The target, a helix-turn-helix transcriptional regulator from Halomonadaceae: MVDSCSRLGLMLKSYLMNFGEDRYSLLTIRNGMEIDLETSLPEEWKAEFLNRKMYIKSDIVKEAKHHITPFKWSPEEYYDSDITYLTKTYNISLGISFSINTWNSKTILTIYTNNSESQFNKNFDDMAKLHLYNLLSIFEKNQETPDYKELTLRELEVANLLKFGKTYNEISIILDLSERTVRFHTNNIVEKMNVYTVKHALFKATSMGLI

The starting design, a 73-residue minibinder: MKKLDEKTRQKVITSLADGRKNRNAVKLIKKSGLTDDESLRKFLKEAVEEISKEKPDFKEKFPMELFLFILNL

A model of the two together, with the target as the first chain:
């Protein structure tokens, strides 16, 4: 059975073909660490994107943090040689990216084209962009799956101090607890985040907006 | 085989035509209890055709299959 993300990708490809386009990438970062990249671009493109860690480094991902609405870009606008290399290699002249965030995920959909901006905008106008953006937002909200348990107030206090680099001893002094008690809460945080290490638990909790 | 009442139908059509209110359209359809795939497709096809009378390119640009996929989540 095909999972929901793969089904979304097939439907996106089918929809884009109505506009003469079929190239997209759907980058999702869930729970702060789980990278999923669905794309109609060749496996070589996907391997290059991942090997270069473009899910962190690319100017498109950085720009997505500043845009609430869909945004257009061209390779010439960026100093990032990785973007320039990939766009030239795959004959991409223009992209439009949609940044969609939920409490536990960050999703960037990019549609790639070698059409002119004028022709692209004729085919894929503001109404089409709004429809796609809103439906993707609904999809991402429905993909929210609880894979953590609620932290208590004490656990939240300990987790926040750990996040800011406090040692167990420092936390014990700040919160007027024994180090044994601080360690107890830390173990509970790790268990409730359904991970194996404190570092992973803090990263996951931060990415989910719990701390 | 079932239809939305006319008041709800008009609210759905208005929401779909806006493009920014697909969430409201999904909510209204789910609240209505219209769950049969044939009935949903017939309703949406008719709604898109009606909107296209005022927005000629709407039918071509409406993501029908994606909308149905989202509706069934």
């Amino acid at each position: 059975m095909v999972d929901s993300c793969s089904r979304l990708g097939l439907m996106l490809k089918s929809y884009l073909m109505n506009f003469g386009e079929d190239r997209y990438s759907l980058l999702t970062i869930r729970n702060g660490m789980e990278i999923d990249l669905e794309t109609s671009l060749p496996e070589e493109w996907k391997a290059e994107f991942l090997n270069r860690k473009m899910y962190i480094k690319s100017d498109i991902v950085k720009e997505a943090k500043h845009h609430i609405t869909p945004f257009k870009w061209s390779p010439e606008e960026y100093y990032d040689s990785d973007i320039t290399y990939l766009t030239k290699t795959y004959n991409i002249s223009l992209g439009i990216s949609f940044s969609i965030n939920t409490w536990n995920s960050k999703t960037i959909l990019t549609i790639y084209t070698n059409n002119s901006e004028s022709q692209f905008n004729k085919n894929f106008d503001d109404m089409a962009k709004l429809h796609l953006y809103n439906l993707l937002s609904i999809f991402e909200k429905n993909q929210e799956t609880p894979d953590y348990k609620e932290l208590t107030l004490r656990e939240l206090e300990v987790a926040n101090l750990l996040k800011f680099g406090k040692t167990y001893n420092e936390i014990s002094i700040i919160l007027d607890l024994s180090e044994r008690t601080v360690r107890f809460h830390t173990n509970n945080i790790v268990e409730k985040m359904n991970v194996y290490t404190v570092k992973h638990a803090l990263f996951k909790a931060t990415s989910m907006g719990l701390i | 085989m079932k239809k939305l009442d006319e008041k709800t139908r008009q609210k759905v059509i208005t929401s779909l035509a806006d493009g920014r209110k697909n969430r409201n359209a999904v909510k209204l359809i789910k609240k209505s209890g219209l769950t049969d795939d044939e009935s949903l497709r017939k309703f949406l096809k008719e709604a898109v055709e009606e909107i296209s009378k005022e927005k000629p390119d709407f039918k071509e640009k409406f993501p029908m299959e994606l909308f149905l996929f989202i509706l069934n989540l």

The site was mostly helical. Target residues Leu135, Ile138 and Phe139 formed a hydrophobic patch that continued onto Leu8 and Met11, with His131 and Asn134 alongside and Tyr15, Phe19 and Asp125 toward one edge. The binder covered it with two segments, one running from Gly19 into helix 2 and the other spanning helices 4 and 5. All structures and outcomes here were computed with a structural model, so they are plausible predictions that no measurement has confirmed.

The first mutant combined two binder substitutions, K61L and F69T. Lys61 had formed a salt bridge with target Asp125, leaned on Phe19 and hydrogen-bonded through its backbone to Tyr15, while Phe69 had rested against target Arg7, Leu8, Met11 and Phe139. The pair scored below the parent sequence, meaning the best design so far. It could not be placed reliably on the target, and either substitution might have been responsible.

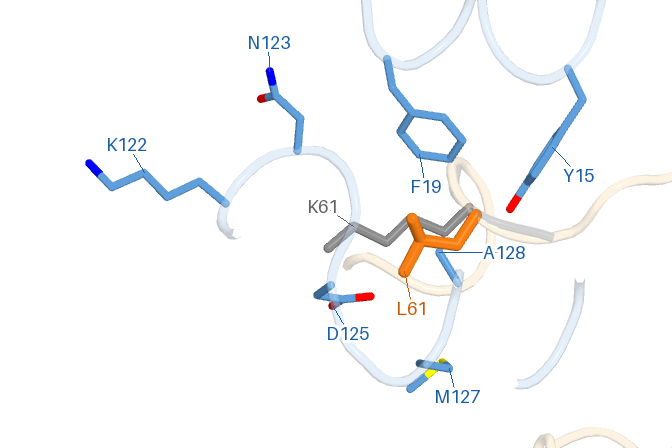
K61L overlaid on the parent pose near target Tyr15, Phe19 and Asp125, with the old side chain gray, the new one orange and target residues blue. Only one of the repeated predictions is pictured each time, with dashes for its possible hydrogen bonds; the description keeps to bonds found in a majority of the models.

L16M altered a leucine in binder helix 1 that only grazed target His131. This mutant also scored below the parent sequence, and its docking was uncertain. So marginal a contact explained little, though the leucine may have mattered to the binder's own packing.

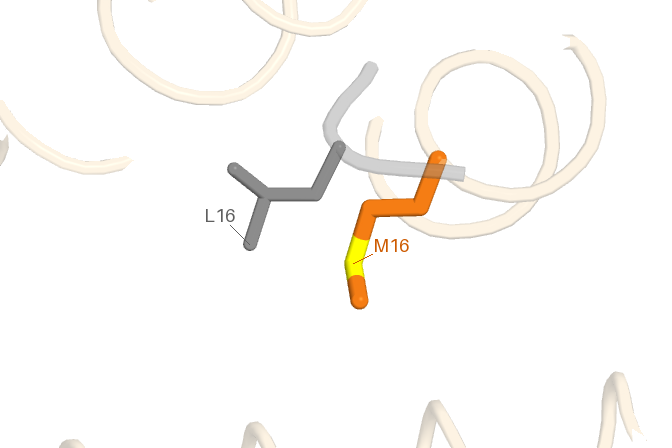
L16M, with no target residue near enough to be drawn.

In helix 2, N22I and R23Y came together. Binder Asn22 had hydrogen-bonded to target His131 and touched Leu135, and Arg23 had lain against target Ile138. The result scored far above the parent sequence, and both substitutions were carried forward. Ile22 now packed against target His131 and Leu135, Tyr23 kept the Ile138 contact, and binder Lys61 gained a hydrogen bond to the backbone of target Lys122. A nonpolar side chain beside Leu135 was plausibly worth more than the lost hydrogen bond, although this mutant alone could not apportion the credit.

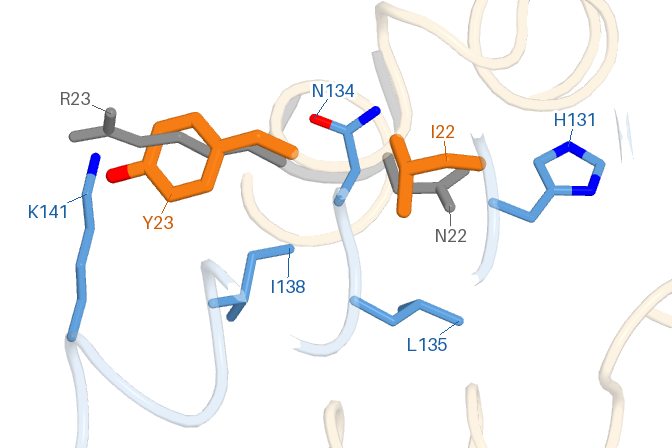
N22I and R23Y beside target His131, Asn134, Leu135 and Ile138.

D57N neutralized an aspartate in binder helix 4 that had no persistent contact with the target. It scored about level with the parent sequence and was not kept. The asparagine found no partner either, suggesting that this charge mattered little.

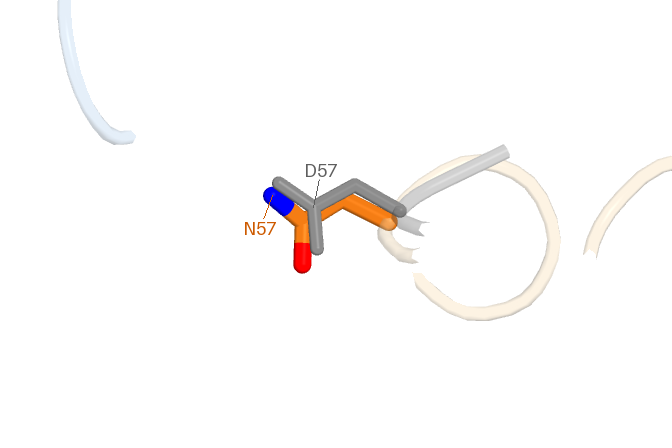
D57N, with no target residue within drawing range.

F69V put a small, branched side chain in helix 5, where the phenylalanine had spanned target Arg7, Leu8, Met11 and Phe139. The mutant scored below the parent sequence. Valine retained the other contacts but no longer reached Leu8. Its shorter reach was one possible cause; another was its branching at the beta carbon, which helices tend to accommodate poorly.

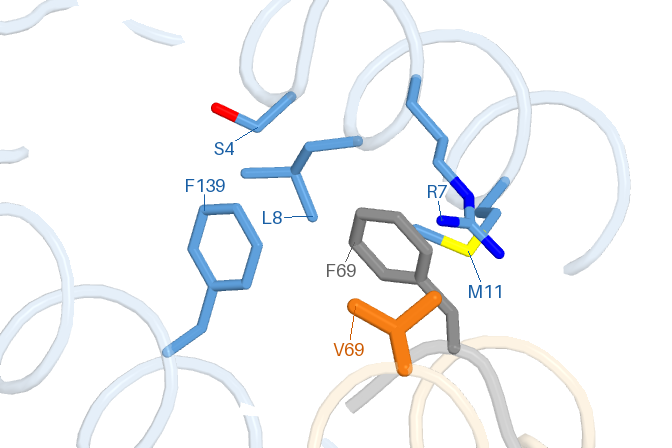
F69V among target Arg7, Leu8, Met11 and Phe139.

F62Y added a hydroxyl to the binder ring that lay against target His131, in the loop between helices 4 and 5. With that single extra oxygen, the design scored far below the parent sequence, and no dependable complex emerged. The ring tip may have occupied a space too tight or too nonpolar for a hydroxyl.

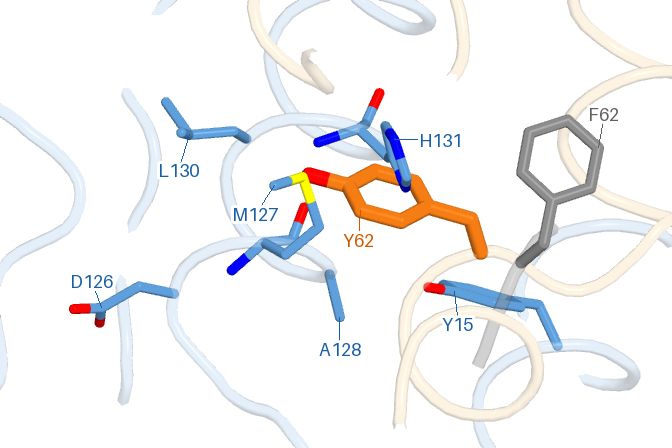
F62Y overlaid on the parent pose near target Tyr15, Met127, Ala128 and His131.

K61L was then tried alone, replacing the lysine that engaged target Tyr15, Phe19, Asp125 and the Lys122 backbone. It scored below the parent sequence. Leucine preserved the backbone hydrogen bond to Tyr15 and touched target Phe19 and Ala128, but gave up the salt bridge and the bond to Lys122. Lysine probably suited this edge because it offered both an aliphatic stem for the aromatic ring and a charged tip for the acid.

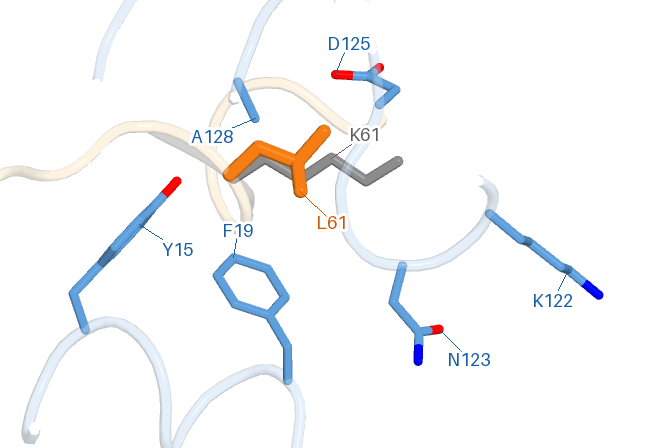
K61L with target Tyr15, Phe19, Lys122, Asp125 and Ala128.

In binder helix 5, E65V replaced a glutamate that just brushed target Met11. The mutant scored far below the parent sequence and had no well-defined position on the target. The old contact did not account for so large a drop; a beta-branched residue near the start of the helix may have disturbed its geometry.

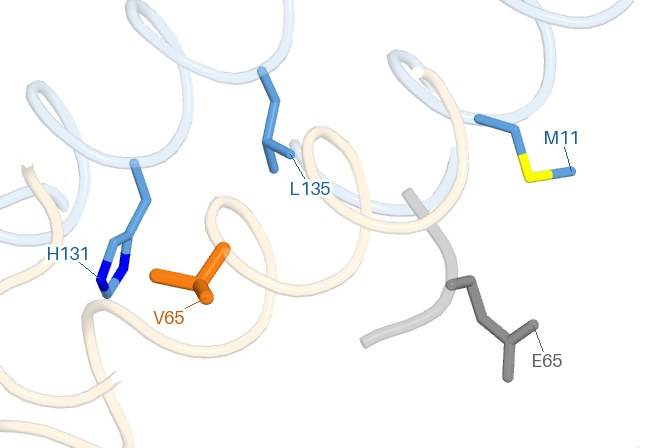
E65V superimposed on the parent pose beside target Met11, His131 and Leu135.

K55M and L66G changed a loop lysine that skimmed target Met127 and a helix 5 leucine seated on target Leu135. Together they scored far below the parent sequence, leaving the arrangement of the complex unresolved. Glycine was the likelier culprit, since it removes a hydrophobic side chain and loosens a helix, but neither substitution was tested separately.

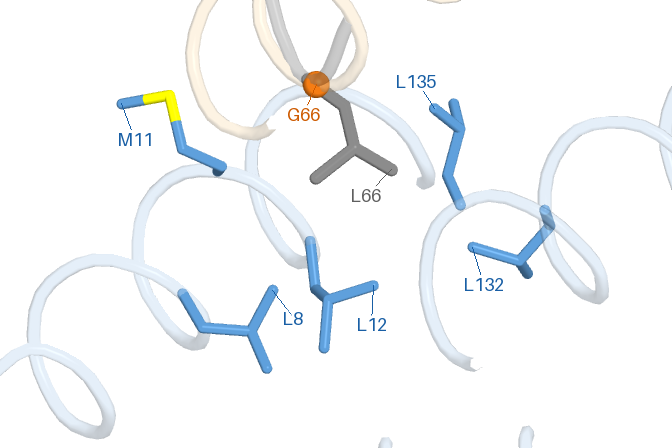
L66G overlaid on the parent pose near target Leu8, Met11, Leu132 and Leu135.

E60R reversed the charge of a helix 4 residue that had made no lasting contact with the target. This one scored above the parent sequence and took its place. Arg60 formed hydrogen bonds with target Asn18, involving the backbone of each residue, while binder Lys61 lost its bond to target Lys122. The gain likely came from this new polar attachment at the rim of the site.

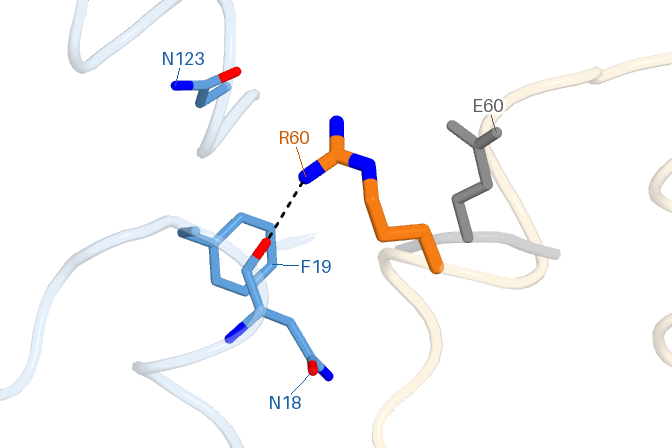
E60R next to target Asn18, Phe19 and Asn123.

The next mutant paired R20L with R60S. Binder Arg20 had rested on target Leu130, and Arg60 had held target Asn18. The combination scored below the parent sequence. Leu20 still met Leu130, and Lys61 recovered its bond to target Lys122, but Ser60 hardly reached Asn18. Losing those hydrogen bonds would fit the earlier advantage of arginine over glutamate, although a cost from R20L could not be excluded.

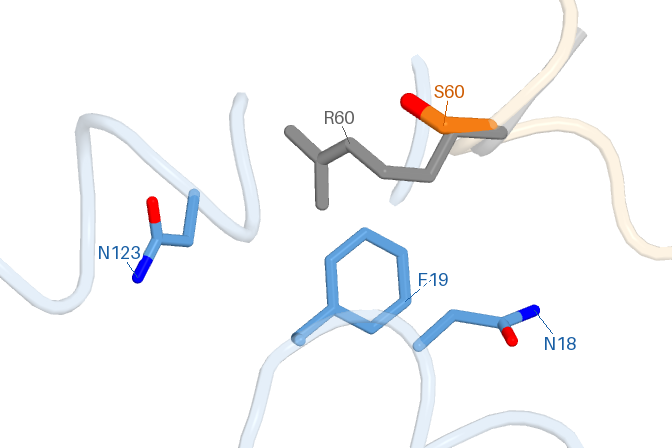
R60S next to target Asn18, Phe19 and Asn123.

G19L gave a side chain to the binder loop glycine whose backbone hydrogen-bonded to target Asn134. It scored far below the parent sequence, with no trustworthy placement from which to read contacts. The loop presumably needed either the close approach or the unusual backbone angles that glycine allows.

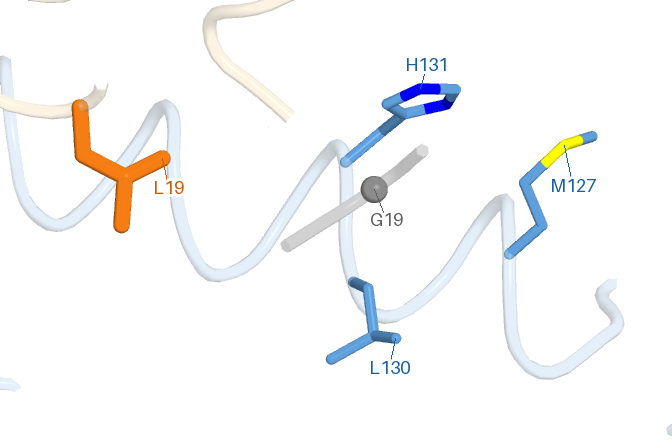
G19L superimposed on the parent pose near target Met127, Leu130 and His131.

F69N exchanged the binder ring lying across target Arg7, Leu8, Met11 and Phe139 for a small amide. The mutant scored above the parent sequence and was carried forward. Asn69 touched only Met11 and Phe139, and contacts shifted elsewhere. The Gly19 backbone gained a hydrogen bond to target His131, Phe62 reached target Leu135, and Arg60 settled against target Asn18. Meanwhile, binder Phe58, Lys61 and Leu73 lost packing against target His131, Asp125 and Phe139, respectively. Removing the ring may have let the binder seat itself differently. Since asparagine also gave up Leu8, that loss alone could not explain the earlier valine result.

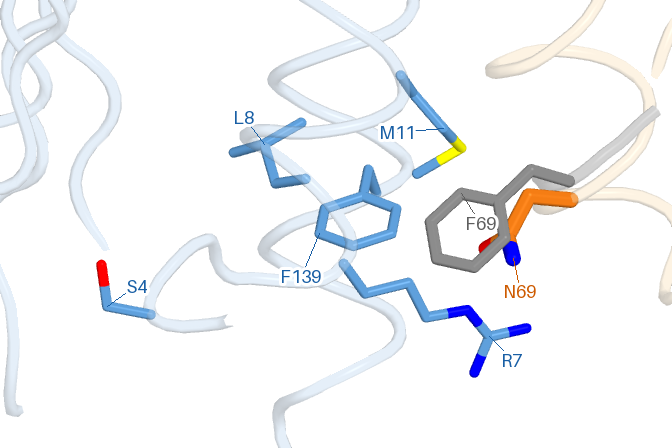
F69N among target Arg7, Leu8, Met11 and Phe139.

Y23R restored the original arginine where the binder's tyrosine lay against target Ile138. The two versions scored about the same, and Tyr23 stayed. Arginine made the same contact, probably through its aliphatic stem. This pointed to N22I as the main source of the earlier large gain, with the caveat that the background had since changed.

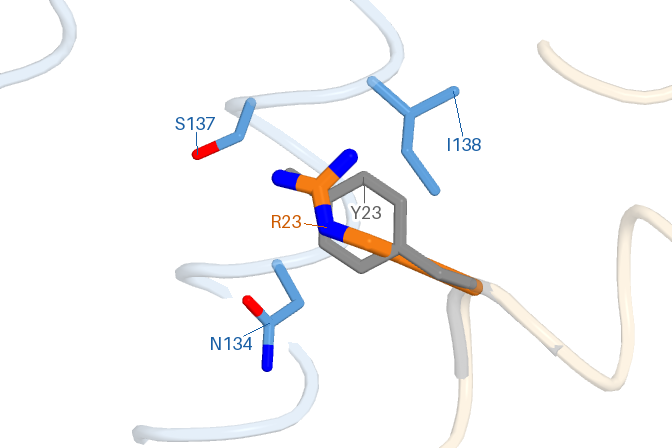
Y23R beside target Asn134, Ser137 and Ile138.

N69V replaced the binder asparagine touching target Met11 and Phe139 with a nonpolar residue of similar size. It scored far below the parent sequence. Valine kept both contacts and added target Arg7, and some peripheral packing returned. However, Gly19 lost its bond to target His131, Phe62 left target Leu135, and Leu66 left target Phe139. Valine had now trailed both phenylalanine and asparagine, suggesting that shape and its effect on the seating of helix 5 mattered more here than size or hydrophobicity.

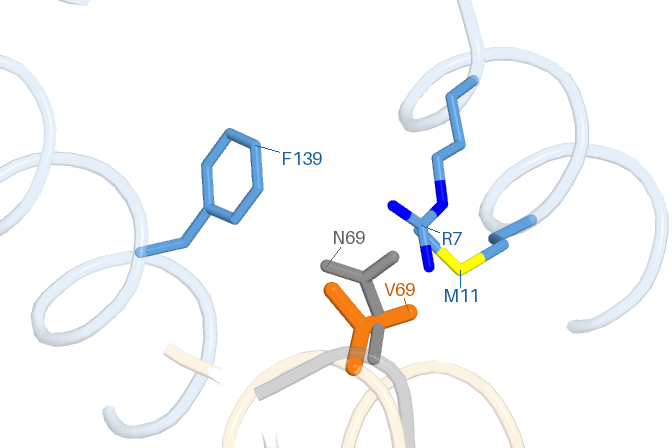
N69V with target Arg7, Met11 and Phe139.

The best design overall carried N22I, R23Y, E60R and F69N, and it scored far above the starting design, with a confidently predicted interface.

Its sequence: MKKLDEKTRQKVITSLADGRKIYNAVKLIKKSGLTDDESLRKFLKEAVEEISKEKPDFKRKFPMELFLNILNL

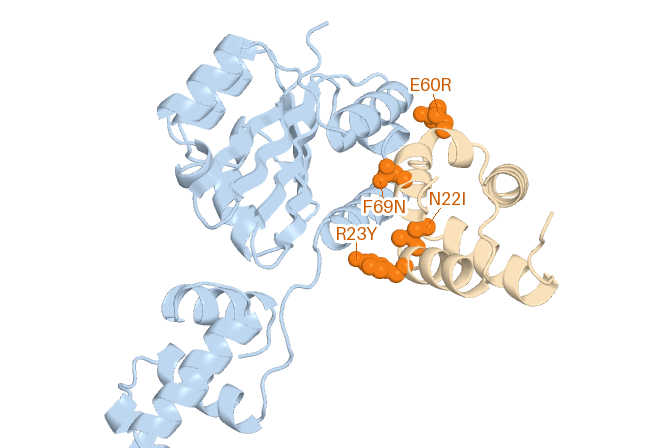
The whole final complex, with the target pale blue, the binder pale orange and the side chains changed by N22I, R23Y, E60R and F69N as orange spheres.

Taken together, the predictions favored a hydrophobic center in which binder Ile22, Phe62, Pro63, Leu66, Phe67 and Ile70 surrounded target Leu135 and extended onto His131, Ile138 and Phe139, although Pro63, Phe67 and Ile70 were never varied. Around that center they favored glycine at binder position 19 for backbone bonds to target His131 and Asn134, arginine at 60 for target Asn18, and lysine at 61 for target Phe19 and Asp125. Asparagine was the best residue tried at binder position 69, whereas 23 accepted tyrosine or arginine and 57 accepted aspartate or asparagine. In the binder, the predictions argued against bulk at 19, methionine at 16, a hydroxyl on Phe62, leucine in place of Lys61 and valine at 65 or 69, and, from paired substitutions only, against shortening Arg60 or Leu66.